Biochemist: The target is carnitine operon protein CaiE, from Pseudomonadota: MKSNIRQYDGHHPEIADGCYIDPAAVVIGEVKLEAGASVWPCAVIRGDVNRIHVGENSNVQDHAMLHVSHRSAADPEGAPLIIGRHVTIGHHVTLHGCTIGDEVLIGIGSIVLDRAVIEDRVLIGAGSLVPPASGCSPATCTWAIRSSRRGR

The starting minibinder is: MTEEERRVYDELLGNFTLKAAEFREVAEREPNPELPQAALERIMEQYIDLGKIFGLPPEVIRALEARLREAVAAQ

This is the structural model for those sequences.
């Protein structure tokens, strides 16, 4: 029996050059890992019912859980998971059907839910909960920094 | 250093130091350590860049970089 990198429903993970995938990580189905992406021990990237895209040089750290929401007649797109370039997904982070920009850090233990949008160059502090369909700003996150903004 | 700067610094240093400490186990068991080593180096560079993006002063960036490189070297 078999590989920690598995096809599902006719979709094989597409893994670009230079990626590191730890033997203890699991990658399933409709997943695209761009050049230099890395997946660390016990992380799960499950593209079984929608697609997951991980941009260049992004890292999915230990015990992270990346999943998606299925397509249906009422919701034809479902909630895919789209992650930009140079993103850090910290230890034990749960990303479910959200969109994350470039040069973001998602702090350890955070949860980001369906259709949330985290903009480029945002730092989400450890243990944050980002609710469904929210935009990530200092007012809606435990902590986010861009120039001149104040934490609360 | 301001409170915001300290929070950014602590988040970056703590997060990376944890990953670097864990890397020794990966390097010991991985038959081809070049890929995970390259990935760890990229993570380090990303954290240094984030410090700059979030406005840490140059002397704080130099201190952060020294600490991150030391963490990598300690394995």
């Amino acid at each position: 029996m078999k590989s920690n990198i598995r096809q599902y429903d006719g979709h094989h993970p597409e893994i670009a050059d230079g990626c590191y995938i730890d033997p203890a990580a699991v990658v399933i189905g409709e997943v695209k890992l761009e050049a230099g992406a890395s997946v660390w021990p016990c992380a799960v990237i499950r593209g079984d019912v929608n697609r997951i895209h991980v941009g260049e040089n992004s890292n999915v750290q230990d015990h992270a859980m990346l999943h998606v929401s299925h397509r249906s007649a009422a919701d034809p797109e479902g909630a895919p998971l789209i992650i930009g370039r140079h993103v850090t997904i910290g230890h034990h982070v749960t990303l479910h059907g959200c969109t994350i920009g470039d040069e973001v850090l998602i702090g350890i233990g955070s949860i980001v839910l369906d259709r949330a949008v985290i903009e480029d160059r945002v730092l989400i502090g450890a243990g944050s909960l980002v609710p469904p369909a929210s935009g990530c700003s200092p007012a809606t996150c435990t902590w986010a920094i861009r120039s001149s903004r104040r934490g609360r | 250093m301001t409170e915001e700067e300290r929070r950014v610094y602590d988040e970056l240093l703590g997060n990376f130091t944890l990953k670097a400490a864990e890397f020794r186990e990966v390097a010991e068991r991985e038959p081809n350590p070049e890929l995970p080593q390259a990935a760890l180096e990229r993570i380090m560079e990303q954290y240094i860049d984030l410090g700059k993006i979030f406005g840490l002063p140059p002397e704080v960036i130099r201190a952060l970089e020294a600490r991150l490189r030391e963490a990598v070297a300690a394995q």

Structural biologist: All structures and binding outcomes here are computed predictions, not measurements.

Biochemist: What do the binder mutations E to W at position 22 and E to D at position 30 do to binding?

Structural biologist: A predicted decline, and a large one. Position 22 trades its hydrogen bond to target H91 for packing against target W40 and P41, while the shorter D30 loses the bond to target Y20. Binder E11 and F23 also lose contacts, so the bulky tryptophan may displace the first helix.

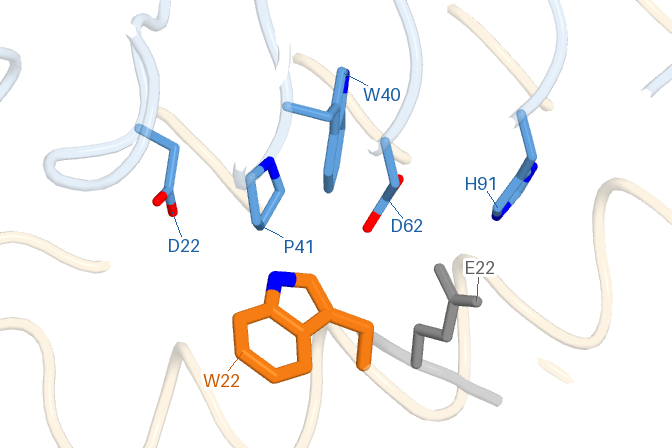
E to W at position 22, old side chain gray and new orange, with target W40, P41, D62 and H91 in blue. The close-ups each come from a single predicted structure, whose polar contacts are dashed; the discussion ignores those that don't recur across predictions.

Biochemist: Does E to A at position 11, with R to K at position 42, bind more tightly than the running best?

Structural biologist: No; predicted binding is weaker. Alanine still touches target L123 but cannot hydrogen-bond to the target's A126 backbone. Lysine loses arginine's bonds to target G36 and N57. Either loss could matter.

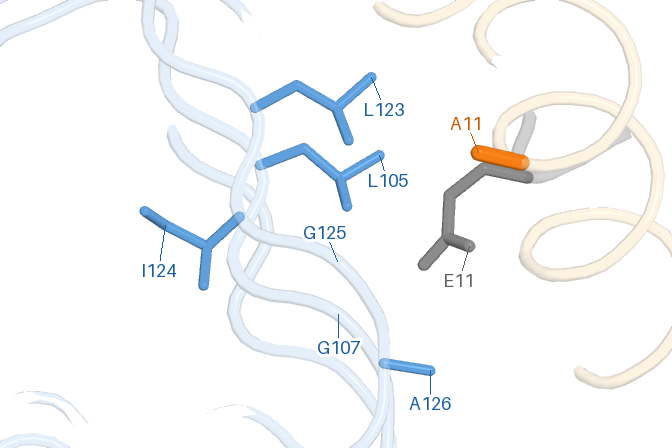
E to A at position 11, with target L123, G125 and A126.

Biochemist: Is I to V at position 43, with Y to W at position 47, an improvement?

Structural biologist: No, it's modelled as a big step backward. The smaller valine keeps target N59 but no longer reaches target W40. Tryptophan hydrogen-bonds to target T88 instead of Q61, and may be too bulky here.

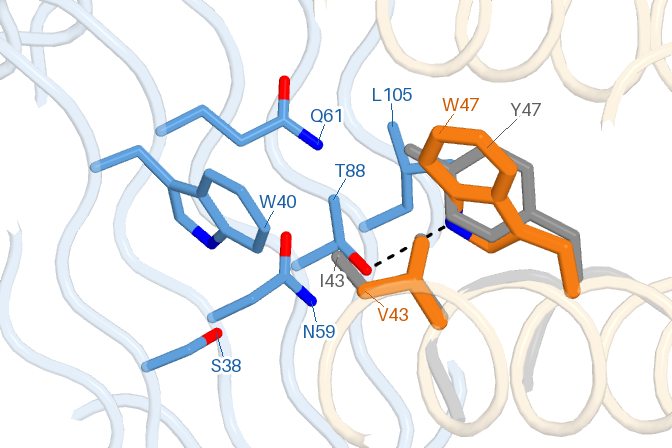
Y to W at position 47 and I to V at position 43, with target W40, N59, Q61 and T88.

Biochemist: What is the effect of V to D at position 8 with Q to P at position 46?

Structural biologist: A steep predicted decline, with no reliable placement of the binder. Aspartate puts charge where valine meets the target's hydrophobic I145. Proline cannot make glutamine's hydrogen bonds to target N57 and N59, and probably distorts the second helix.

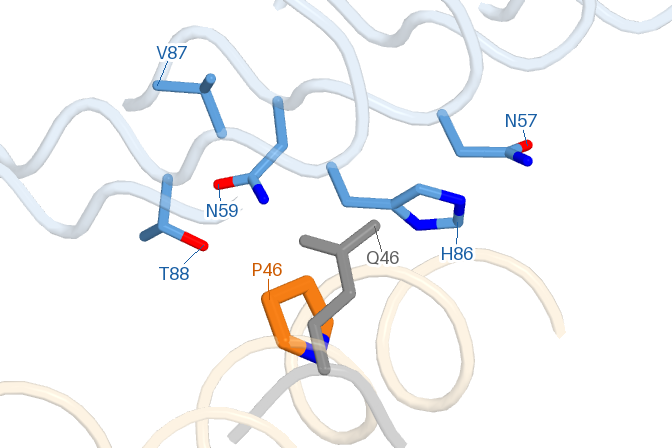
Q to P at position 46, with target N57, N59 and H86.

Biochemist: Does K to I at position 19 tighten binding?

Structural biologist: Yes, it's predicted to, and becomes the running best. Isoleucine gives up a salt bridge to target D62 but keeps target W40 and Q61 and adds H91, which binder E22 releases. A nonpolar side chain seems to suit this partly aromatic patch.

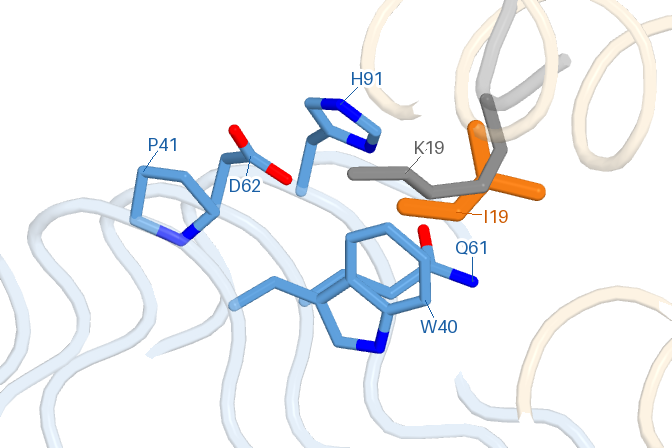
K to I at position 19, with target W40, Q61, D62 and H91.

Biochemist: Does N to H at position 15 improve on that?

Structural biologist: No, predicted binding is far worse. Histidine adds target L105 and G107 to the existing I108 contact, so the contacts don't explain it. Perhaps the ring fits poorly so close to the target's backbone.

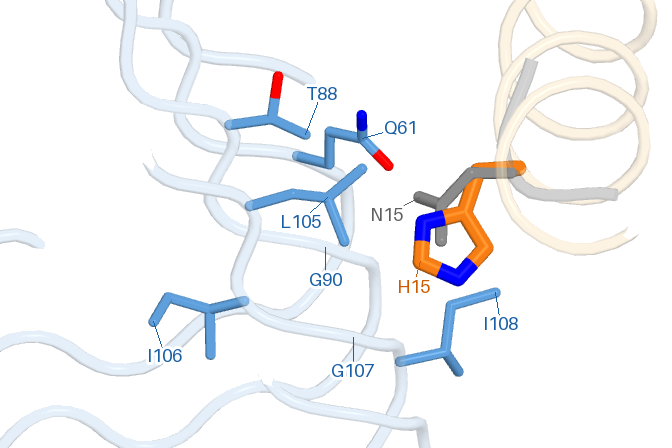
N to H at position 15, with target L105, G107 and I108.

Biochemist: Your brief verdict on E to K at position 11?

Structural biologist: A large computed decline, leaving the binding mode uncertain. Glutamate lies against target L123 and G125 and accepts a hydrogen bond from the target's A126 backbone. Lysine's amine cannot accept that bond, which may remove an anchor.

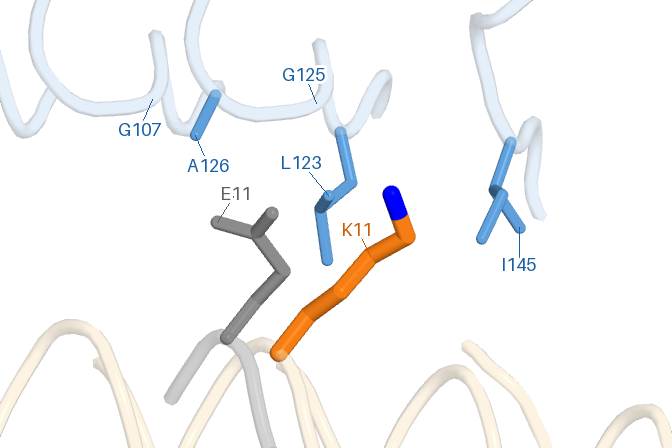
E to K at position 11, with target L123, G125 and A126.

Biochemist: Is binding tighter with E to V at position 22 and E to L at position 30?

Structural biologist: Yes, in the prediction, and both carry forward. Valine keeps the packing against target P41 and D62 without a negative charge beside that aspartate. Leucine reaches target P23, where glutamate has no lasting contact in the running best. Less repulsion and more hydrophobic contact may both help.

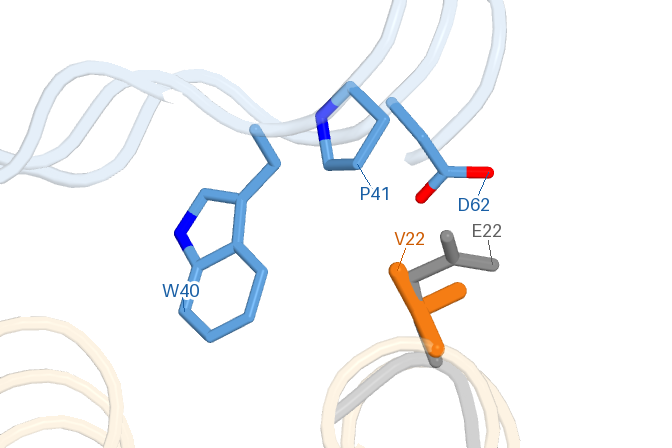
E to V at position 22, with target W40, P41 and D62.

Biochemist: Is A to G at position 39, with R to K at position 42, a better candidate?

Structural biologist: No, it's a major predicted setback, without a dependable docked structure. Alanine only grazes target Y20, S38 and W40, but glycine may loosen its helix. Lysine may again miss arginine's bonds to target G36 and N57.

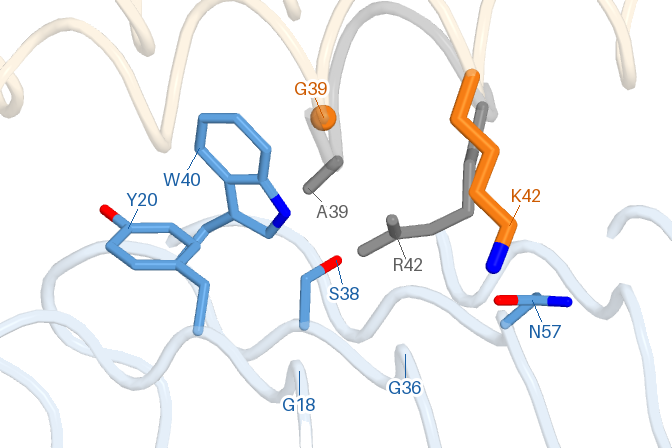
R to K at position 42 and A to G at position 39, overlaid on the earlier pose, with target Y20, G36 and N57.

Biochemist: What change in binding follows P to L at position 36 with K to Q at position 52?

Structural biologist: Essentially none is predicted, so neither is kept. Leucine retains target Y20 and adds W40, while glutamine merely brushes target S148. Binder R29 loses its salt bridge to target D22, possibly offsetting the extra packing.

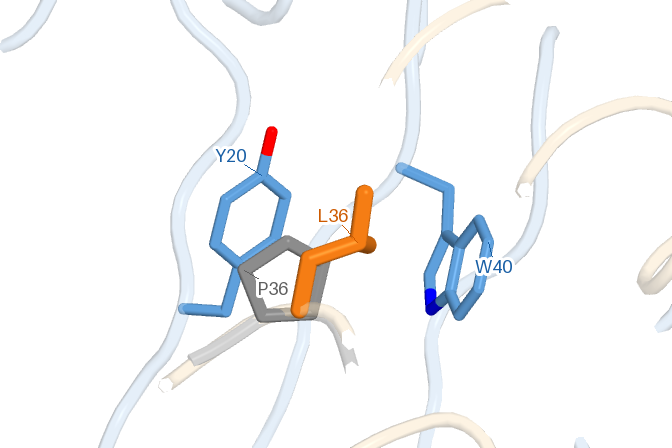
P to L at position 36, with target Y20 and W40.

Biochemist: Does R to Y at position 7, with R to G at position 42, bind more tightly?

Structural biologist: No, modelled binding is essentially unchanged, and the running best stays. Tyrosine settles against target G125 and I145, while glycine abandons target G36 and N57. Either these cancel, or binder R42 matters less than its hydrogen bonds suggest.

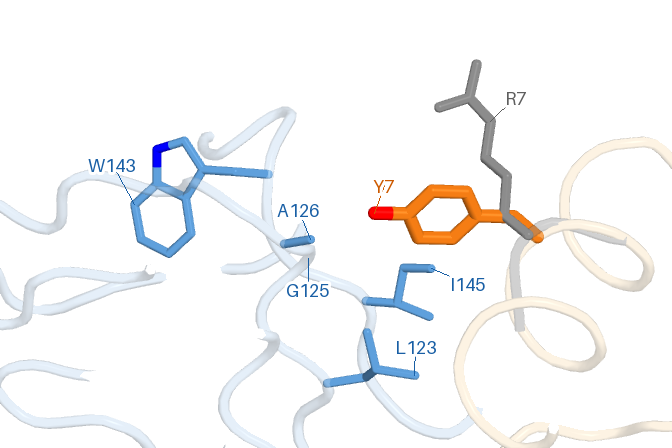
R to Y at position 7, with target G125, W143 and I145.

Biochemist: Is R to I at position 7, with F to L at position 23, an improvement?

Structural biologist: No, it's predicted to be much worse. Neither new side chain holds a target contact. Arginine only skims target W143, so losing phenylalanine's aromatic packing against target W40 is the likelier cause, though it isn't isolated.

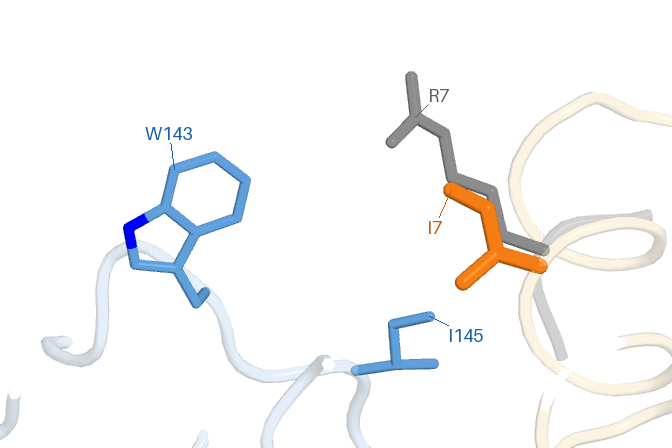
R to I at position 7, with target W143 and I145.

Biochemist: Sum up L to E at position 50 with I to F at position 53.

Structural biologist: A sharp predicted decline, with no trustworthy bound arrangement. Leucine rests on target E103 and L105, and isoleucine on target E103 and R121. Glutamate probably repels that E103, and phenylalanine may crowd the site.

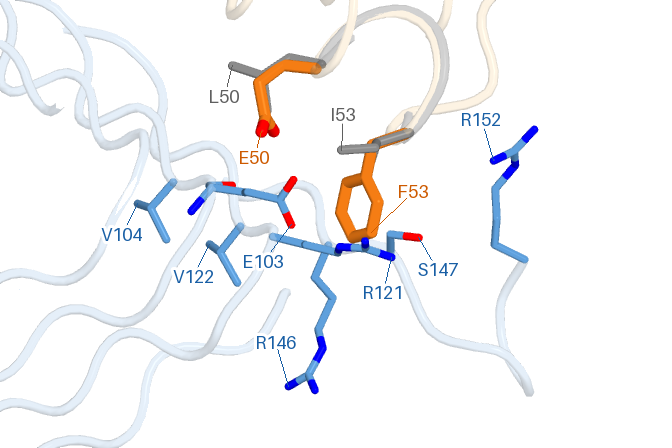
I to F at position 53 and L to E at position 50, overlaid on the earlier pose, with target E103 and R121.

Biochemist: Does Q to N at position 46 strengthen binding?

Structural biologist: No; it's expected to weaken it. The shorter amide keeps the bonds to target N57 and H86, so its own contacts offer no explanation. Binder Y47 loses a hydrogen bond to target T88, suggesting an indirect effect.

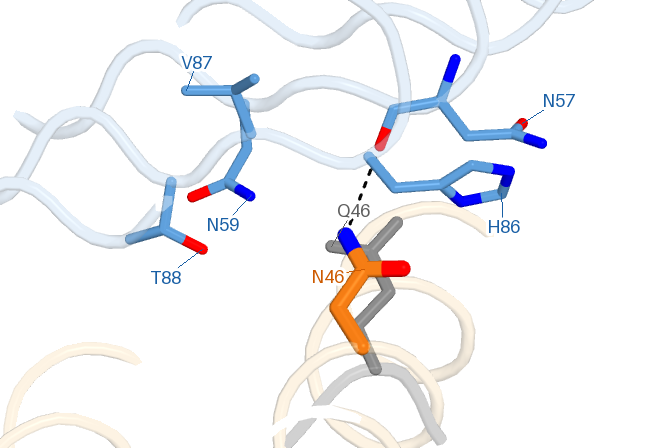
Q to N at position 46, with target N57, H86 and T88.

Biochemist: Does Y to H at position 47, with D to R at position 49, beat the running best?

Structural biologist: Yes, a predicted improvement, and both are kept. Histidine stays against target T88 but loses tyrosine's hydrogen bonds and its contact with target L105. Arginine replaces an unengaged aspartate and forms a salt bridge with target E103, despite the target's positive R121 nearby. That bridge plausibly helps, but the mutations' contributions can't be separated.

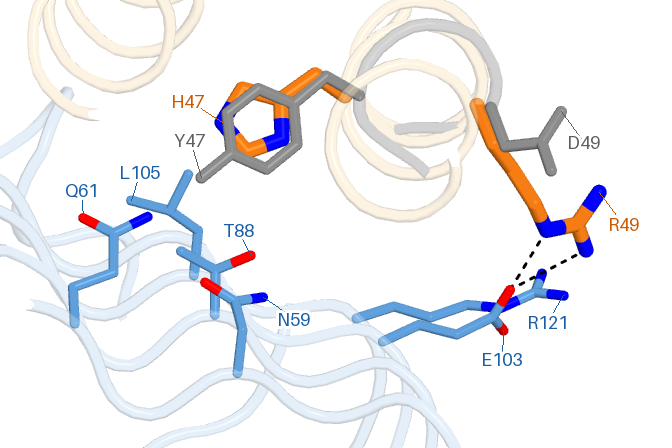
Y to H at position 47 and D to R at position 49, with target T88, E103 and R121.

Biochemist: What is the consequence of E to R at position 4 with I to M at position 19?

Structural biologist: No real predicted change, so neither carries forward. Arginine exchanges contact with target I145 and a salt bridge to target R149 for a bond to the target's R146 backbone. Methionine, also nonpolar, covers the same patch as isoleucine.

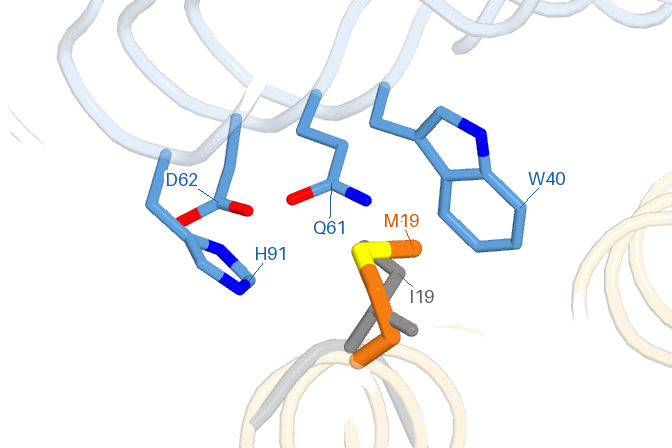
I to M at position 19, with target W40, Q61 and H91.

Biochemist: Does L to Q at position 18 bind more tightly?

Structural biologist: No, computed binding is about the same, and leucine stays. Both side chains lean on target H91, so this spot apparently tolerates a polar group.

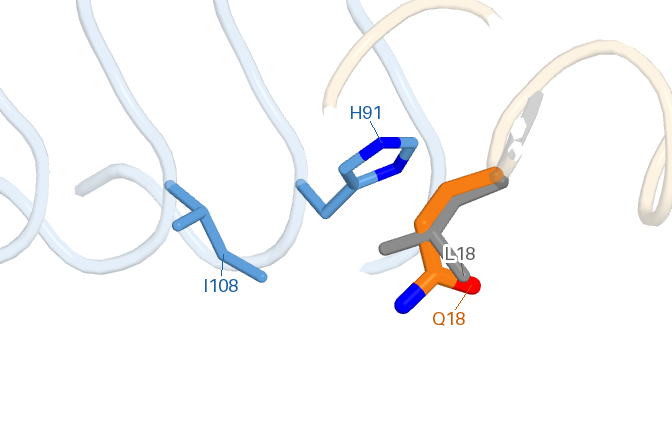
L to Q at position 18, with target H91 and I108.

Biochemist: Is Q to N at position 46, with A to E at position 63, an improvement?

Structural biologist: No, it's predicted to be on par, and isn't adopted. Position 63 engages the target in neither form. Asparagine bonds to target N57 and H86, whereas glutamine now only touches the latter. That may explain why the shortening shows no cost here, though the second mutation could contribute.

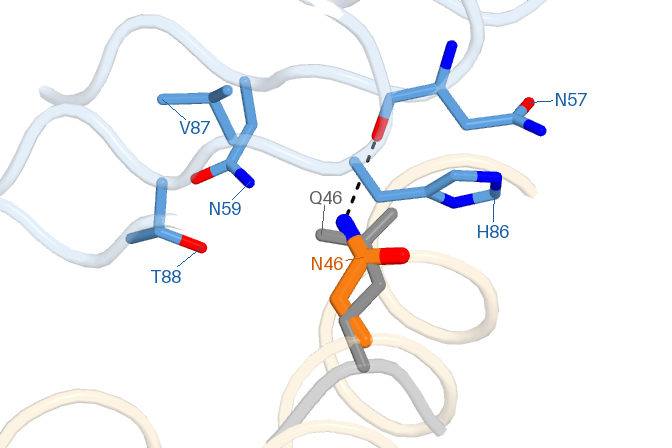
Q to N at position 46, with target N57, N59 and H86.

Biochemist: Which design is best overall?

Structural biologist: The one carrying I19, V22, L30, H47 and R49, predicted to bind far better than the start: MTEEERRVYDELLGNFTLIAAVFREVAERLPNPELPQAALERIMEQHIRLGKIFGLPPEVIRALEARLREAVAAQ

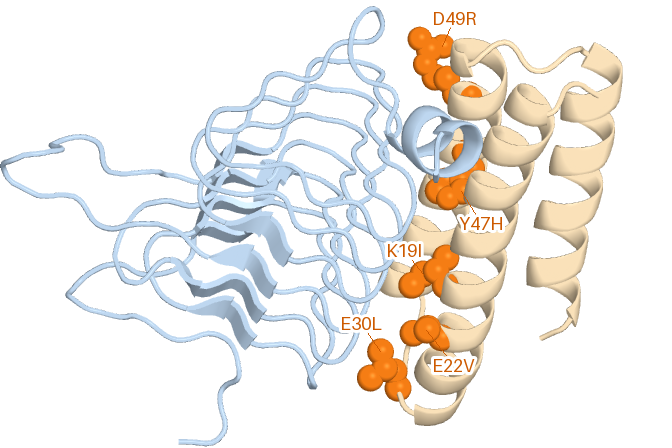
The whole final complex, target pale blue and binder pale orange, with side chains that differ from the start as orange spheres.

Biochemist: What does this target want from a binder?

Structural biologist: The predictions favor two helices lying across its loops. Around target W40, P41 and P23, they favor nonpolar binder residues: isoleucine or methionine at 19, valine at 22, phenylalanine at 23, leucine at 30 and isoleucine at 43. Binder E11 supplies an acceptor for the target's A126 backbone, and binder N15 a small amide for target Q61. Near target E103, they favor a positive residue at 49 and aliphatic ones at 50 and 53, with binder H47 against target T88. Many of these preferences rest on paired mutations, while position 18 accepts leucine or glutamine.

They disfavor lysine at 11 and histidine at 15. Less certainly, they disfavor acids facing target D62 or E103, tryptophan at 22 or 47, lysine at 42, and the helix-destabilizing glycine at 39 or proline at 46.